The target is an archaeal protein with a cupin type-2 domain: MFRPVLFMEPKSMLEIGEGLKEPFSPFEVCTLDDYHIIVVRFEGSYRRHRHNRDEFFYVLKGTLEIEMELEGGPEKRVLKEGQCAVVRKGVVHRTSSPDGAIIALAEHRAISYEFL

The starting binder is a nanobody (VHH), numbered sequentially along its chain rather than by an antibody scheme: EVQLVESGGGLVQAGESLRLSCAASGSIADFALAGWYRQPPGKQREGVAAILIDGRTYYAESVKGRFAISKANAKNTVYLQMNSLRPEDTAVYYCKVVLAYRYYWGQGTQVTVSS

The two are predicted to dock like this:
């Protein structure tokens, strides 16, 4: 029997992330229209890439470093717990967390990545 | 879309070695993670080993010192070297990769270790 889901039961994204045993494997928490919210455990460095849509990052635990190649030159941001940022479409960047982090991401479900 | 094909499984005696291979359709240099899971008879699938894009490796406690994961980017292949095999290592072994926050599974290869 089908029943429509009118709202998501509350979830702790931090508890979900703390239960993840494998780095970089995404857990889809929910969808929001054409976007999805995922929780990911970060460890070490990811490869340089860009994507065709904006991507939102929120640090649930630990720290996340984002290195960006901007028109005015390279820039680096360090996101601490509770901080968020958006990497705009087309921006070449690399994310890293040498000591590990739990991150929430929001991105369009049709997002595509180009690795460099 | 990433396609994965495992090979190298089979029947072996306790104490012997096997090397599993996972051939990928995409460039393995782009995978954030590549790894091996196994499903023993009547049990849930469990993690065995993983290698991250930056080269860090992880192993289940039950296989540490006996199994080694590696990758050969030029061959688009991830390997699992399994030494000193035991009957409890009997399982279907699955390759898993993560690309762009999506994960993909292979079809699995059977490993059977007799005493």
């Amino acid at each position: 029997m089908f029943r429509p889901v009118l709202f998501m039961e509350p979830k702790s994204m931090l508890e979900i992330g703390e239960g993840l045993k494998e780095p970089f494997s995404p857990f889809e928490v929910c969808t929001l229209d054409d976007y999805h919210i995922i929780v990911v455990r970060f460890e070490g460095s990811y490869r340089r890439h860009r994507h065709n849509r904006d991507e939102f990052f929120y640090v649930l635990k630990g720290t996340l470093e984002i290195e960006m190649e901007l028109e005015g030159g390279p820039e680096k941001r360090v996101l601490k717990e509770g901080q968020c940022a958006v990497v705009r479409k087309g921006v070449v960047h690399r994310t890293s967390s040498p000591d590990g982090a739990i991150i929430a991401l929001a991105e369009h479900r049709a997002i595509s990545y180009e690795f460099l | 879309e990433v396609q994965l094909v495992e090979s190298g499984g089979g029947l072996v005696q306790a104490g012997e070695s096997l090397r599993l291979s996972c051939a990928a359709s995409g460039s393995i240099a782009d995978f954030a993670l590549a790894g091996w899971y196994r499903q023993p008879p009547g049990k849930q699938r469990e993690g065995v080993a993983a290698i991250l894009i930056d080269g860090r490796t992880y192993y289940a406690e039950s296989v540490k010192g006996r199994f080694a994961i590696s990758k050969a980017n030029a061959k688009n292949t991830v390997y699992l070297q399994m030494n000193s095999l035991r009957p409890e290592d009997t399982a279907v072994y699955y390759c898993k990769v993560v690309l762009a926050y999506r994960y993909y599974w292979g079809q699995g290869t059977q490993v059977t270790v007799s005493s």

The site on the target combines a largely hydrophobic strand surface, including Ile38, Val40, Phe42, Leu105, Tyr113 and Phe115, with loops at Lys21 to Pro26, Glu43 to Arg47 and Arg109 to Ile111. The binder approaches with all three CDR loops. Every structure and effect on binding described here comes from computation, not experiment. Each round makes one or more swaps in the current lead, which at the outset is the starting binder.

In round 1, is the Tyr101 to Phe variant predicted to bind more tightly than the current lead?

Result: No, predicted binding is essentially unchanged, and the swap is not kept. Either ring at this CDR3 position rests against target Pro26, Ile38, Val40, Phe42, Leu105 and Tyr113, suggesting that the hydroxyl adds little.

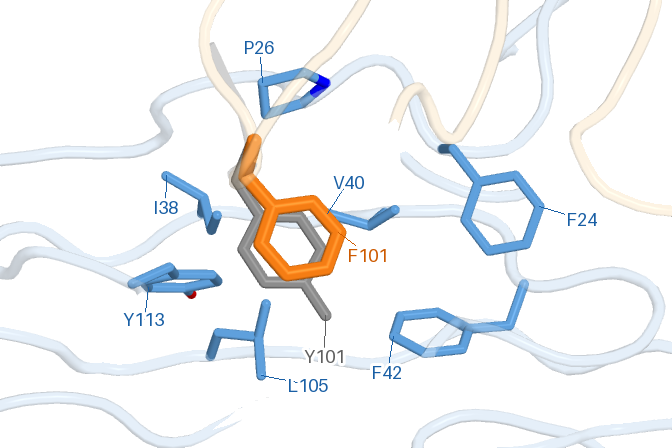
Tyr101 to Phe near target Ile38, Val40, Phe42 and Leu105, with the old side chain gray, the new one orange and target residues blue. The close-ups each come from a single predicted structure, whose polar contacts are dashed; only those that persist from model to model count as bonds in the text.

In round 2, does Phe31 to Gln enhance predicted binding?

Result: No, it reduces it, and the swap is dropped. This CDR1 phenylalanine has no consistent contact with the target, and the variant cannot be placed reliably, so the contacts do not explain the loss.

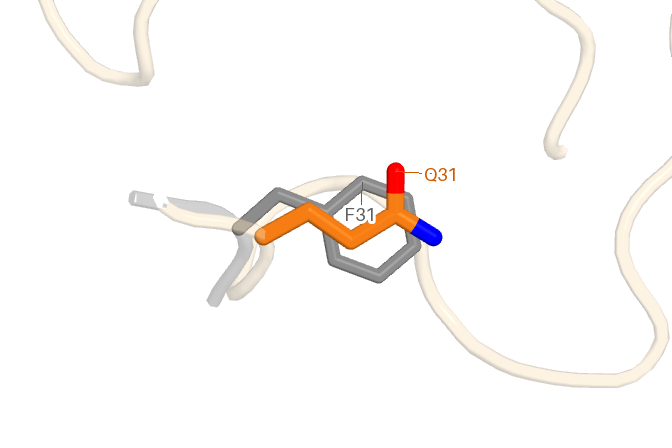
Phe31 to Gln, with no target residue close enough to draw.

In round 3, is combining Phe31 to Gln, Leu33 to Asn and Arg102 to Ile bad news for modelled binding?

Result: Yes, it is bad news, and the current lead stays. Beforehand, Leu33 in CDR1 touches target Glu22, and Arg102 in CDR3 hydrogen-bonds to the backbone of target Arg109 and Ile111, which an isoleucine side chain cannot do. The new arrangement is uncertain, and the blame cannot be apportioned, though Phe31 to Gln is already unfavorable alone.

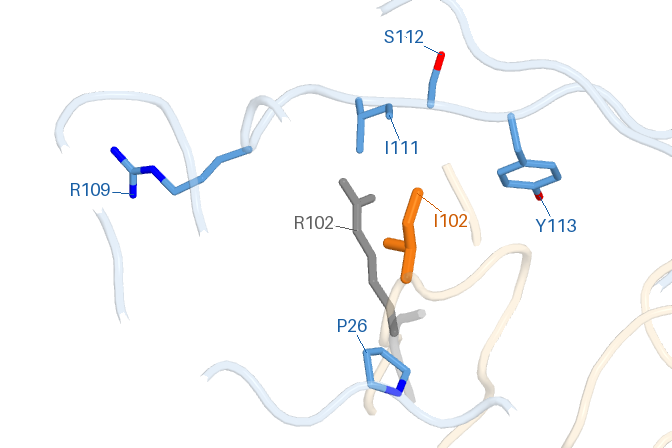
Arg102 to Ile near target Pro26, Arg109 and Ile111.

In round 4, is the Asp54 to Leu variant expected to bind more tightly than the current lead?

Result: No, expected binding is weaker, and aspartate stays. This CDR2 residue hydrogen-bonds to the backbone of target Ser45. Leucine's placement is unresolved, but its hydrocarbon side chain has no way to make that bond, a plausible cost.

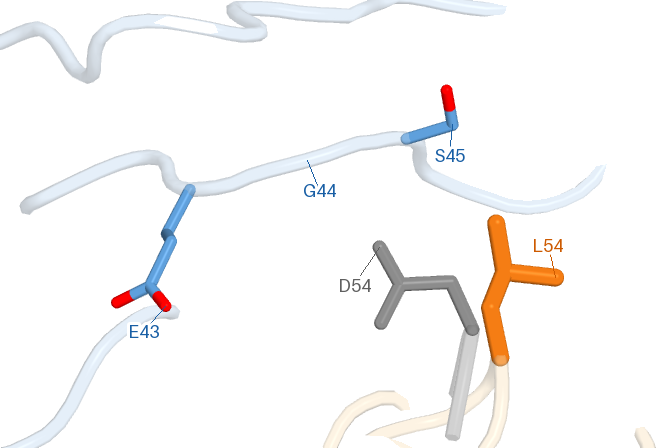
Asp54 to Leu beside target Glu43, Gly44 and Ser45.

In round 5, does Arg56 to Ser enhance computed binding?

Result: No, it reduces it, so the swap is discarded. Arg56 in CDR2 forms a salt bridge with target Glu43. The variant yields no trustworthy structure, but short, neutral serine presumably gives up that attraction.

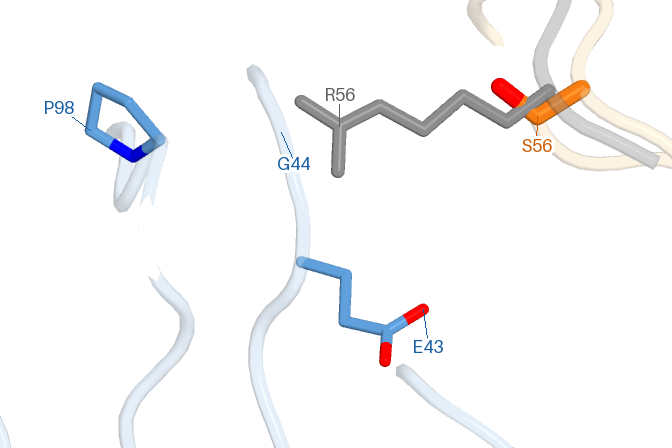
Arg56 to Ser near target Glu43, Gly44 and Pro98.

In round 6, is Asp54 to Asn bad news for predicted binding?

Result: No, it is neither good nor bad, and the current lead is unchanged. Whether the bond to the target's Ser45 backbone survives is unclear. Since asparagine is tolerated and leucine is not, polarity seems to matter more here than negative charge.

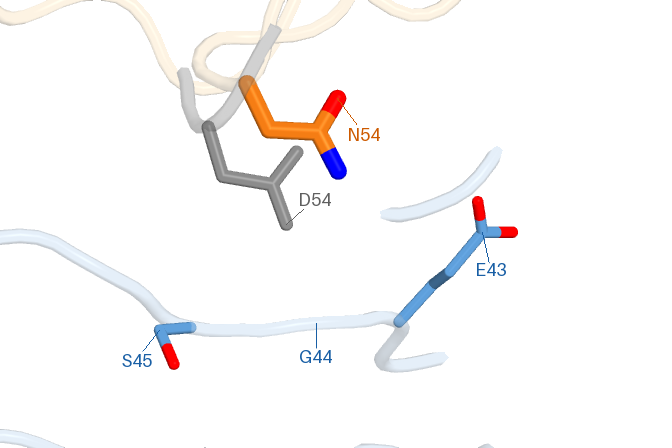
Asp54 to Asn beside target Glu43, Gly44 and Ser45.

In round 7, is the Ala100 to Val variant predicted to bind more tightly than the current lead?

Result: No, predicted binding is weaker, and alanine remains. This CDR3 residue lies against target Tyr113 while its backbone hydrogen-bonds to target Tyr46. Branched valine may crowd that close approach, though its position is not established.

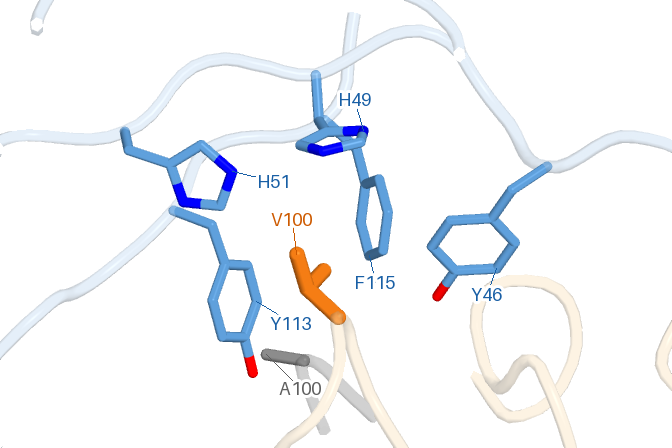
Ala100 to Val among target Tyr46, His49, Tyr113 and Phe115.

In round 8, do Asp30 to Tyr, Leu33 to Ile and Tyr101 to Phe together enhance modelled binding?

Result: No, they reduce it, and none is kept. Asp30 in CDR1 pairs with target Arg47 and touches target Phe115, and tyrosine lacks the charge for that pairing. The new contacts are unknown. With Tyr101 to Phe neutral alone, suspicion falls on the CDR1 swaps, without separating them.

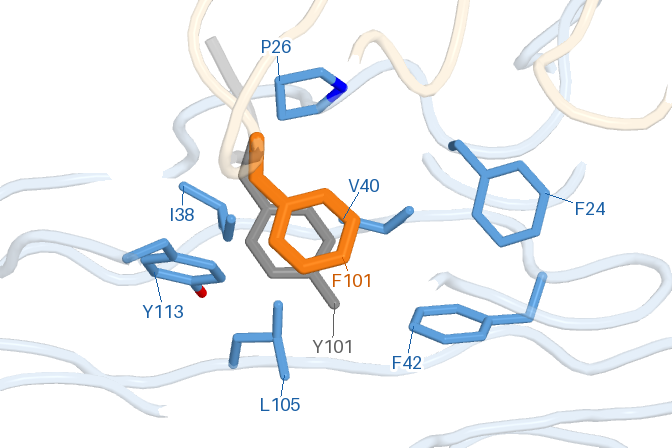
Tyr101 to Phe among target Pro26, Ile38, Val40 and Phe42.

In round 9, is Tyr101 to Lys bad news for computed binding?

Result: No, it makes little difference, and tyrosine stays. That is surprising for a ring in hydrophobic surroundings. Lysine's long chain might replace some packing, but without a dependable model the contacts cannot account for the tolerance.

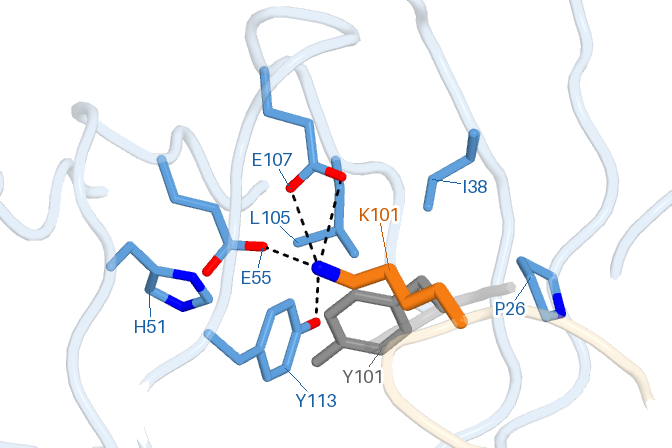
Tyr101 to Lys near target Ile38, Glu55, Leu105 and Glu107.

In round 10, is the Ala29 to Ser variant expected to bind more tightly than the current lead?

Result: No, expected binding is essentially unchanged, and the swap is not adopted. Ala29 in CDR1 hydrogen-bonds to target Arg47 through its backbone. Another small residue could do likewise, although serine's contacts remain undetermined.

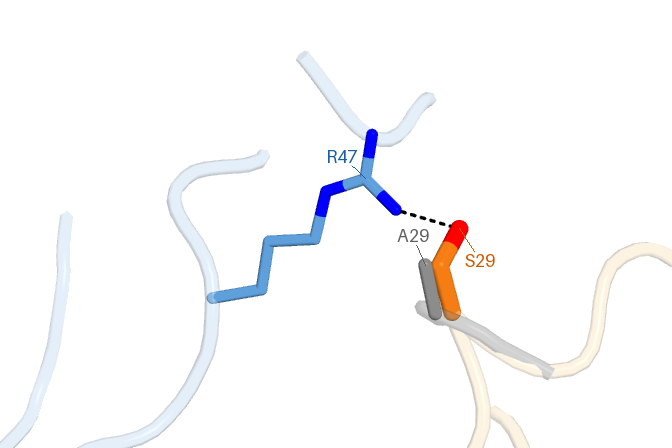
Ala29 to Ser beside target Arg47.

In round 11, do Leu52 to Phe, Tyr101 to Ala and Tyr103 to Leu together enhance predicted binding?

Result: No, they reduce it, and all are dropped. Leu52 in CDR2 sits against target Pro23 and Phe24, and Tyr103 in CDR3 against target Pro26. Alanine at 101 could leave the hydrophobic surface uncovered, but the variant's geometry is unsettled and no swap is isolated.

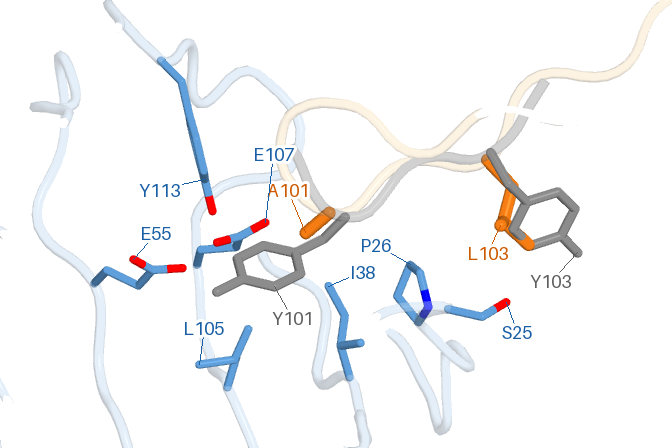
Tyr101 to Ala and Tyr103 to Leu near target Pro26, Ile38, Leu105 and Tyr113.

In round 12, is Ile53 to Phe bad news for modelled binding?

Result: No, it is good news, and this variant becomes the current lead. Isoleucine at this CDR2 position touches only target Arg47, whereas phenylalanine also reaches target Phe24 and Tyr46. A broad, flat ring probably suits these aromatic neighbors and the arginine. Elsewhere, binder Arg56 gains a hydrogen bond to the target's Glu43 backbone, while binder Lys96 loses its salt bridge with target Glu22.

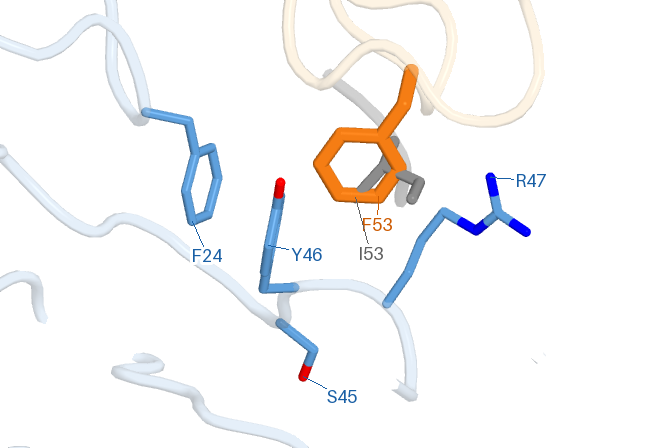
Ile53 to Phe beside target Phe24, Tyr46 and Arg47.

In round 13, is the Tyr58 to Trp variant predicted to bind more tightly than the current lead?

Result: No, predicted binding is weaker, so tyrosine is retained. It lies in CDR2, against target Glu22 and Pro23. The larger tryptophan may fit this loop poorly, though the modelling does not settle where it goes.

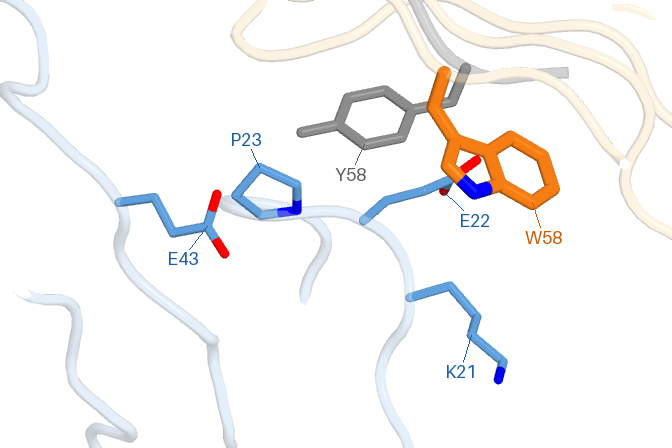
Tyr58 to Trp near target Lys21, Glu22, Pro23 and Glu43.

In round 14, does Arg56 to Glu enhance computed binding?

Result: No, it reduces it sharply, and arginine stays. Arg56 holds target Glu43 by both salt bridge and backbone hydrogen bond. No reliable structure emerges, but facing an acid with another acid would turn attraction into repulsion, consistent with the earlier loss on serine.

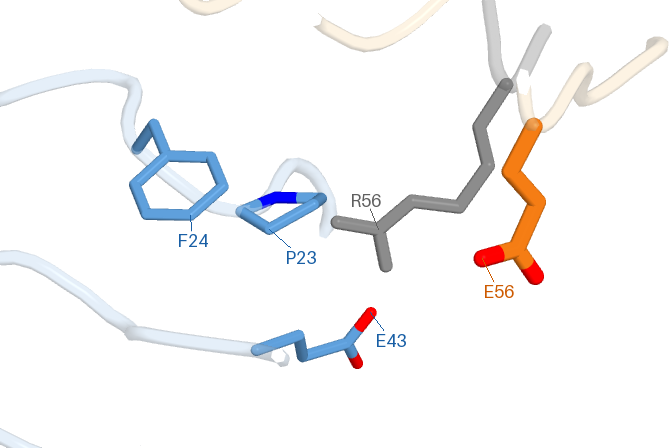
Arg56 to Glu near target Pro23, Phe24 and Glu43.

In round 15, is combining Ala50 to Asn, Val98 to Tyr and Tyr103 to Met bad news for predicted binding?

Result: Yes, very bad news, and the set is discarded. Ala50 in CDR2 touches target Glu22, Val98 in CDR3 touches target Pro26, and Tyr103 hydrogen-bonds to target Ser25 and the Pro26 backbone. Crowding or lost bonds along this loop could be responsible, but the new contacts and individual effects are unknown.

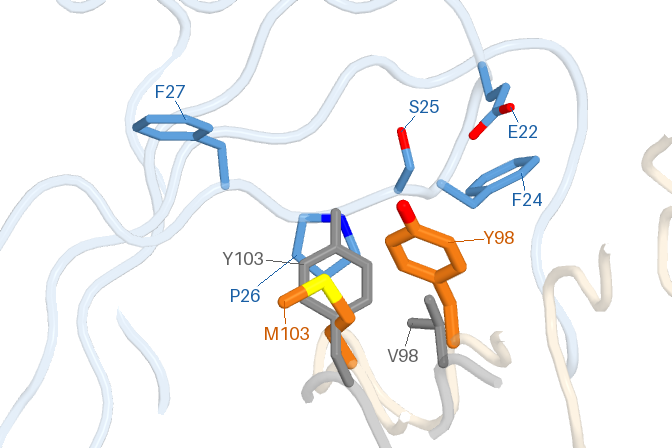
Val98 to Tyr and Tyr103 to Met near target Glu22, Ser25 and Pro26.

In round 16, is the Leu33 to Asn variant expected to bind more tightly than the current lead?

Result: Yes, it is expected to bind far more tightly, and it becomes the current lead. Leucine merely leans on target Glu22, while asparagine hydrogen-bonds to target Glu22, Ser25 and the Pro23 backbone. Its amide apparently suits this polar stretch much better. CDR1's other contacts shift too: Phe31 now meets target Phe115, and Asp30 trades its salt bridge with target Arg47 for a backbone hydrogen bond. The same swap belongs to round 3's unfavorable trio, so a combination can conceal a useful change.

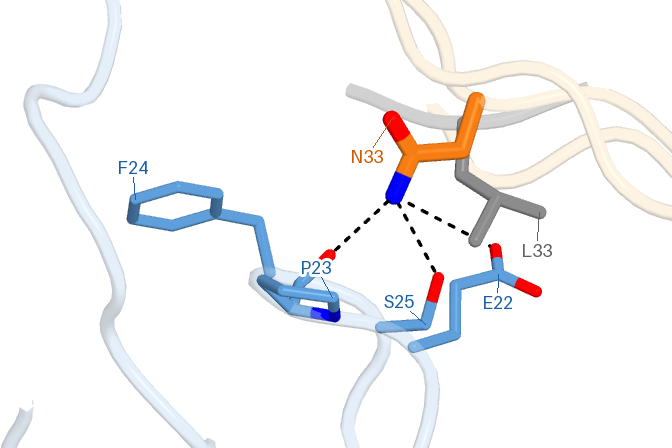
Leu33 to Asn beside target Glu22, Pro23 and Ser25.

In round 17, do Phe31 to Gln, Tyr101 to Phe and Tyr103 to Leu together enhance modelled binding?

Result: Yes, they enhance it, and all three enter the current lead. Gln31 keeps contact with target Phe115 but leaves target Arg47. Phe101 adds target Phe42 and Leu105 and lets go of target Tyr113, perhaps settling better on the hydrophobic surface. Leu103 still touches target Pro26, without tyrosine's hydrogen bond to its backbone. Binder Asn33 loses its bond to target Ser25, and binder Lys96 gains one. No single swap earns the credit: on the starting binder, Gln31 alone is unfavorable and Phe101 alone neutral.

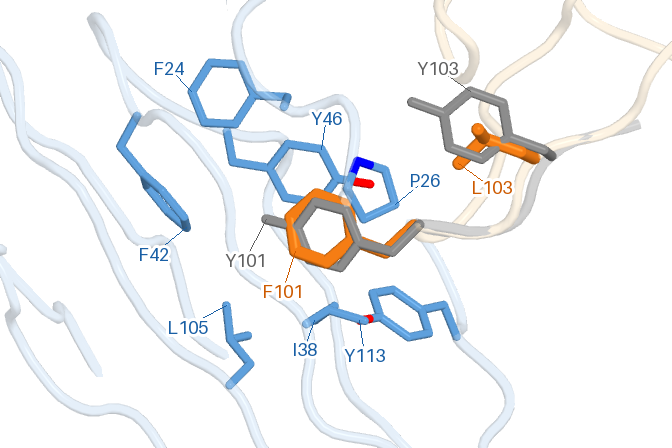
Tyr101 to Phe and Tyr103 to Leu near target Pro26, Ile38, Phe42 and Leu105.

In round 18, is Ala100 to Gly bad news for computed binding?

Result: No, it is neither good nor bad, and alanine is kept. Alanine rests on target Tyr113 and Phe115, while glycine only grazes these and target Tyr46. Considering valine's earlier cost, being small may matter more than the methyl group's packing.

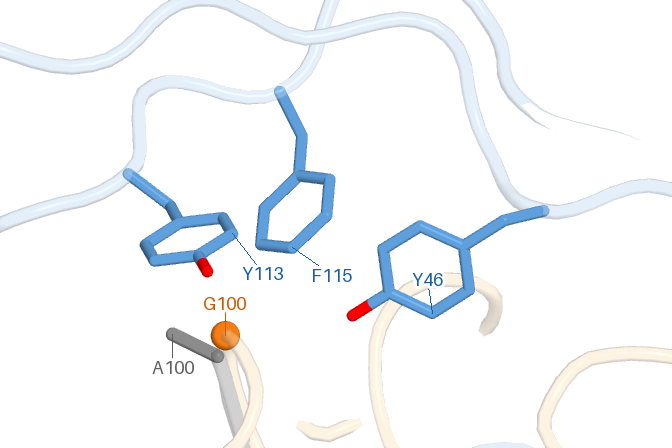
Ala100 to Gly near target Tyr46, Tyr113 and Phe115.

In round 19, is the variant with Tyr58 to Trp, Phe101 to Trp and Arg102 to His predicted to bind more tightly than the current lead?

Result: No, predicted binding is weaker, and the current lead stands. Trp101 keeps the hydrophobic contacts and adds hydrogen bonds to target Glu55 and Tyr113. However, Trp58 gives up target Pro23 and the hydrogen bond to target Glu43, just brushing target Lys21, and His102 loses the bond to the target's Arg109 backbone. These losses may outweigh any gain, and Tyr58 to Trp is also unfavorable alone in round 13.

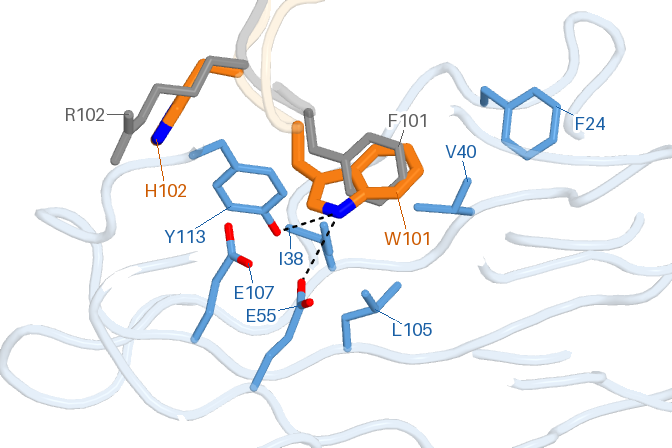
Phe101 to Trp and Arg102 to His near target Glu55, Leu105, Glu107 and Tyr113.

The best design overall comes from round 17 and carries Phe31 to Gln, Leu33 to Asn, Ile53 to Phe, Tyr101 to Phe and Tyr103 to Leu. It is predicted to bind far better than the start, with moderate confidence in the modelled interface. Its sequence is: EVQLVESGGGLVQAGESLRLSCAASGSIADQANAGWYRQPPGKQREGVAAILFDGRTYYAESVKGRFAISKANAKNTVYLQMNSLRPEDTAVYYCKVVLAFRLYWGQGTQVTVSS

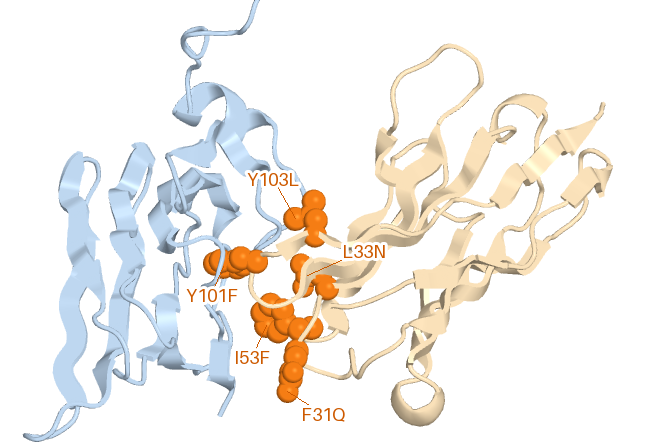
The whole final complex, with the target pale blue, the binder pale orange and side chains that differ from the start as orange spheres.

What does this target want from a binder? The predictions most clearly favor asparagine at binder position 33, hydrogen-bonding to the target's Glu22 and Pro23 loop; phenylalanine at 53, against target Phe24, Tyr46 and Arg47; and arginine at 56, opposite target Glu43. They also favor a small polar residue at 54, tyrosine at 58, and alanine or glycine at 100. Phenylalanine at 101 covers the target's hydrophobic strands, though tyrosine and even lysine do about as well on the starting binder. Gln31 and Leu103 are supported only together with Phe101, and the case for Arg102 rests on its bond to the target backbone and on combined swaps.

The predictions argue against leucine at 54, serine or especially glutamate at 56, and extra bulk such as tryptophan at 58 or valine at 100.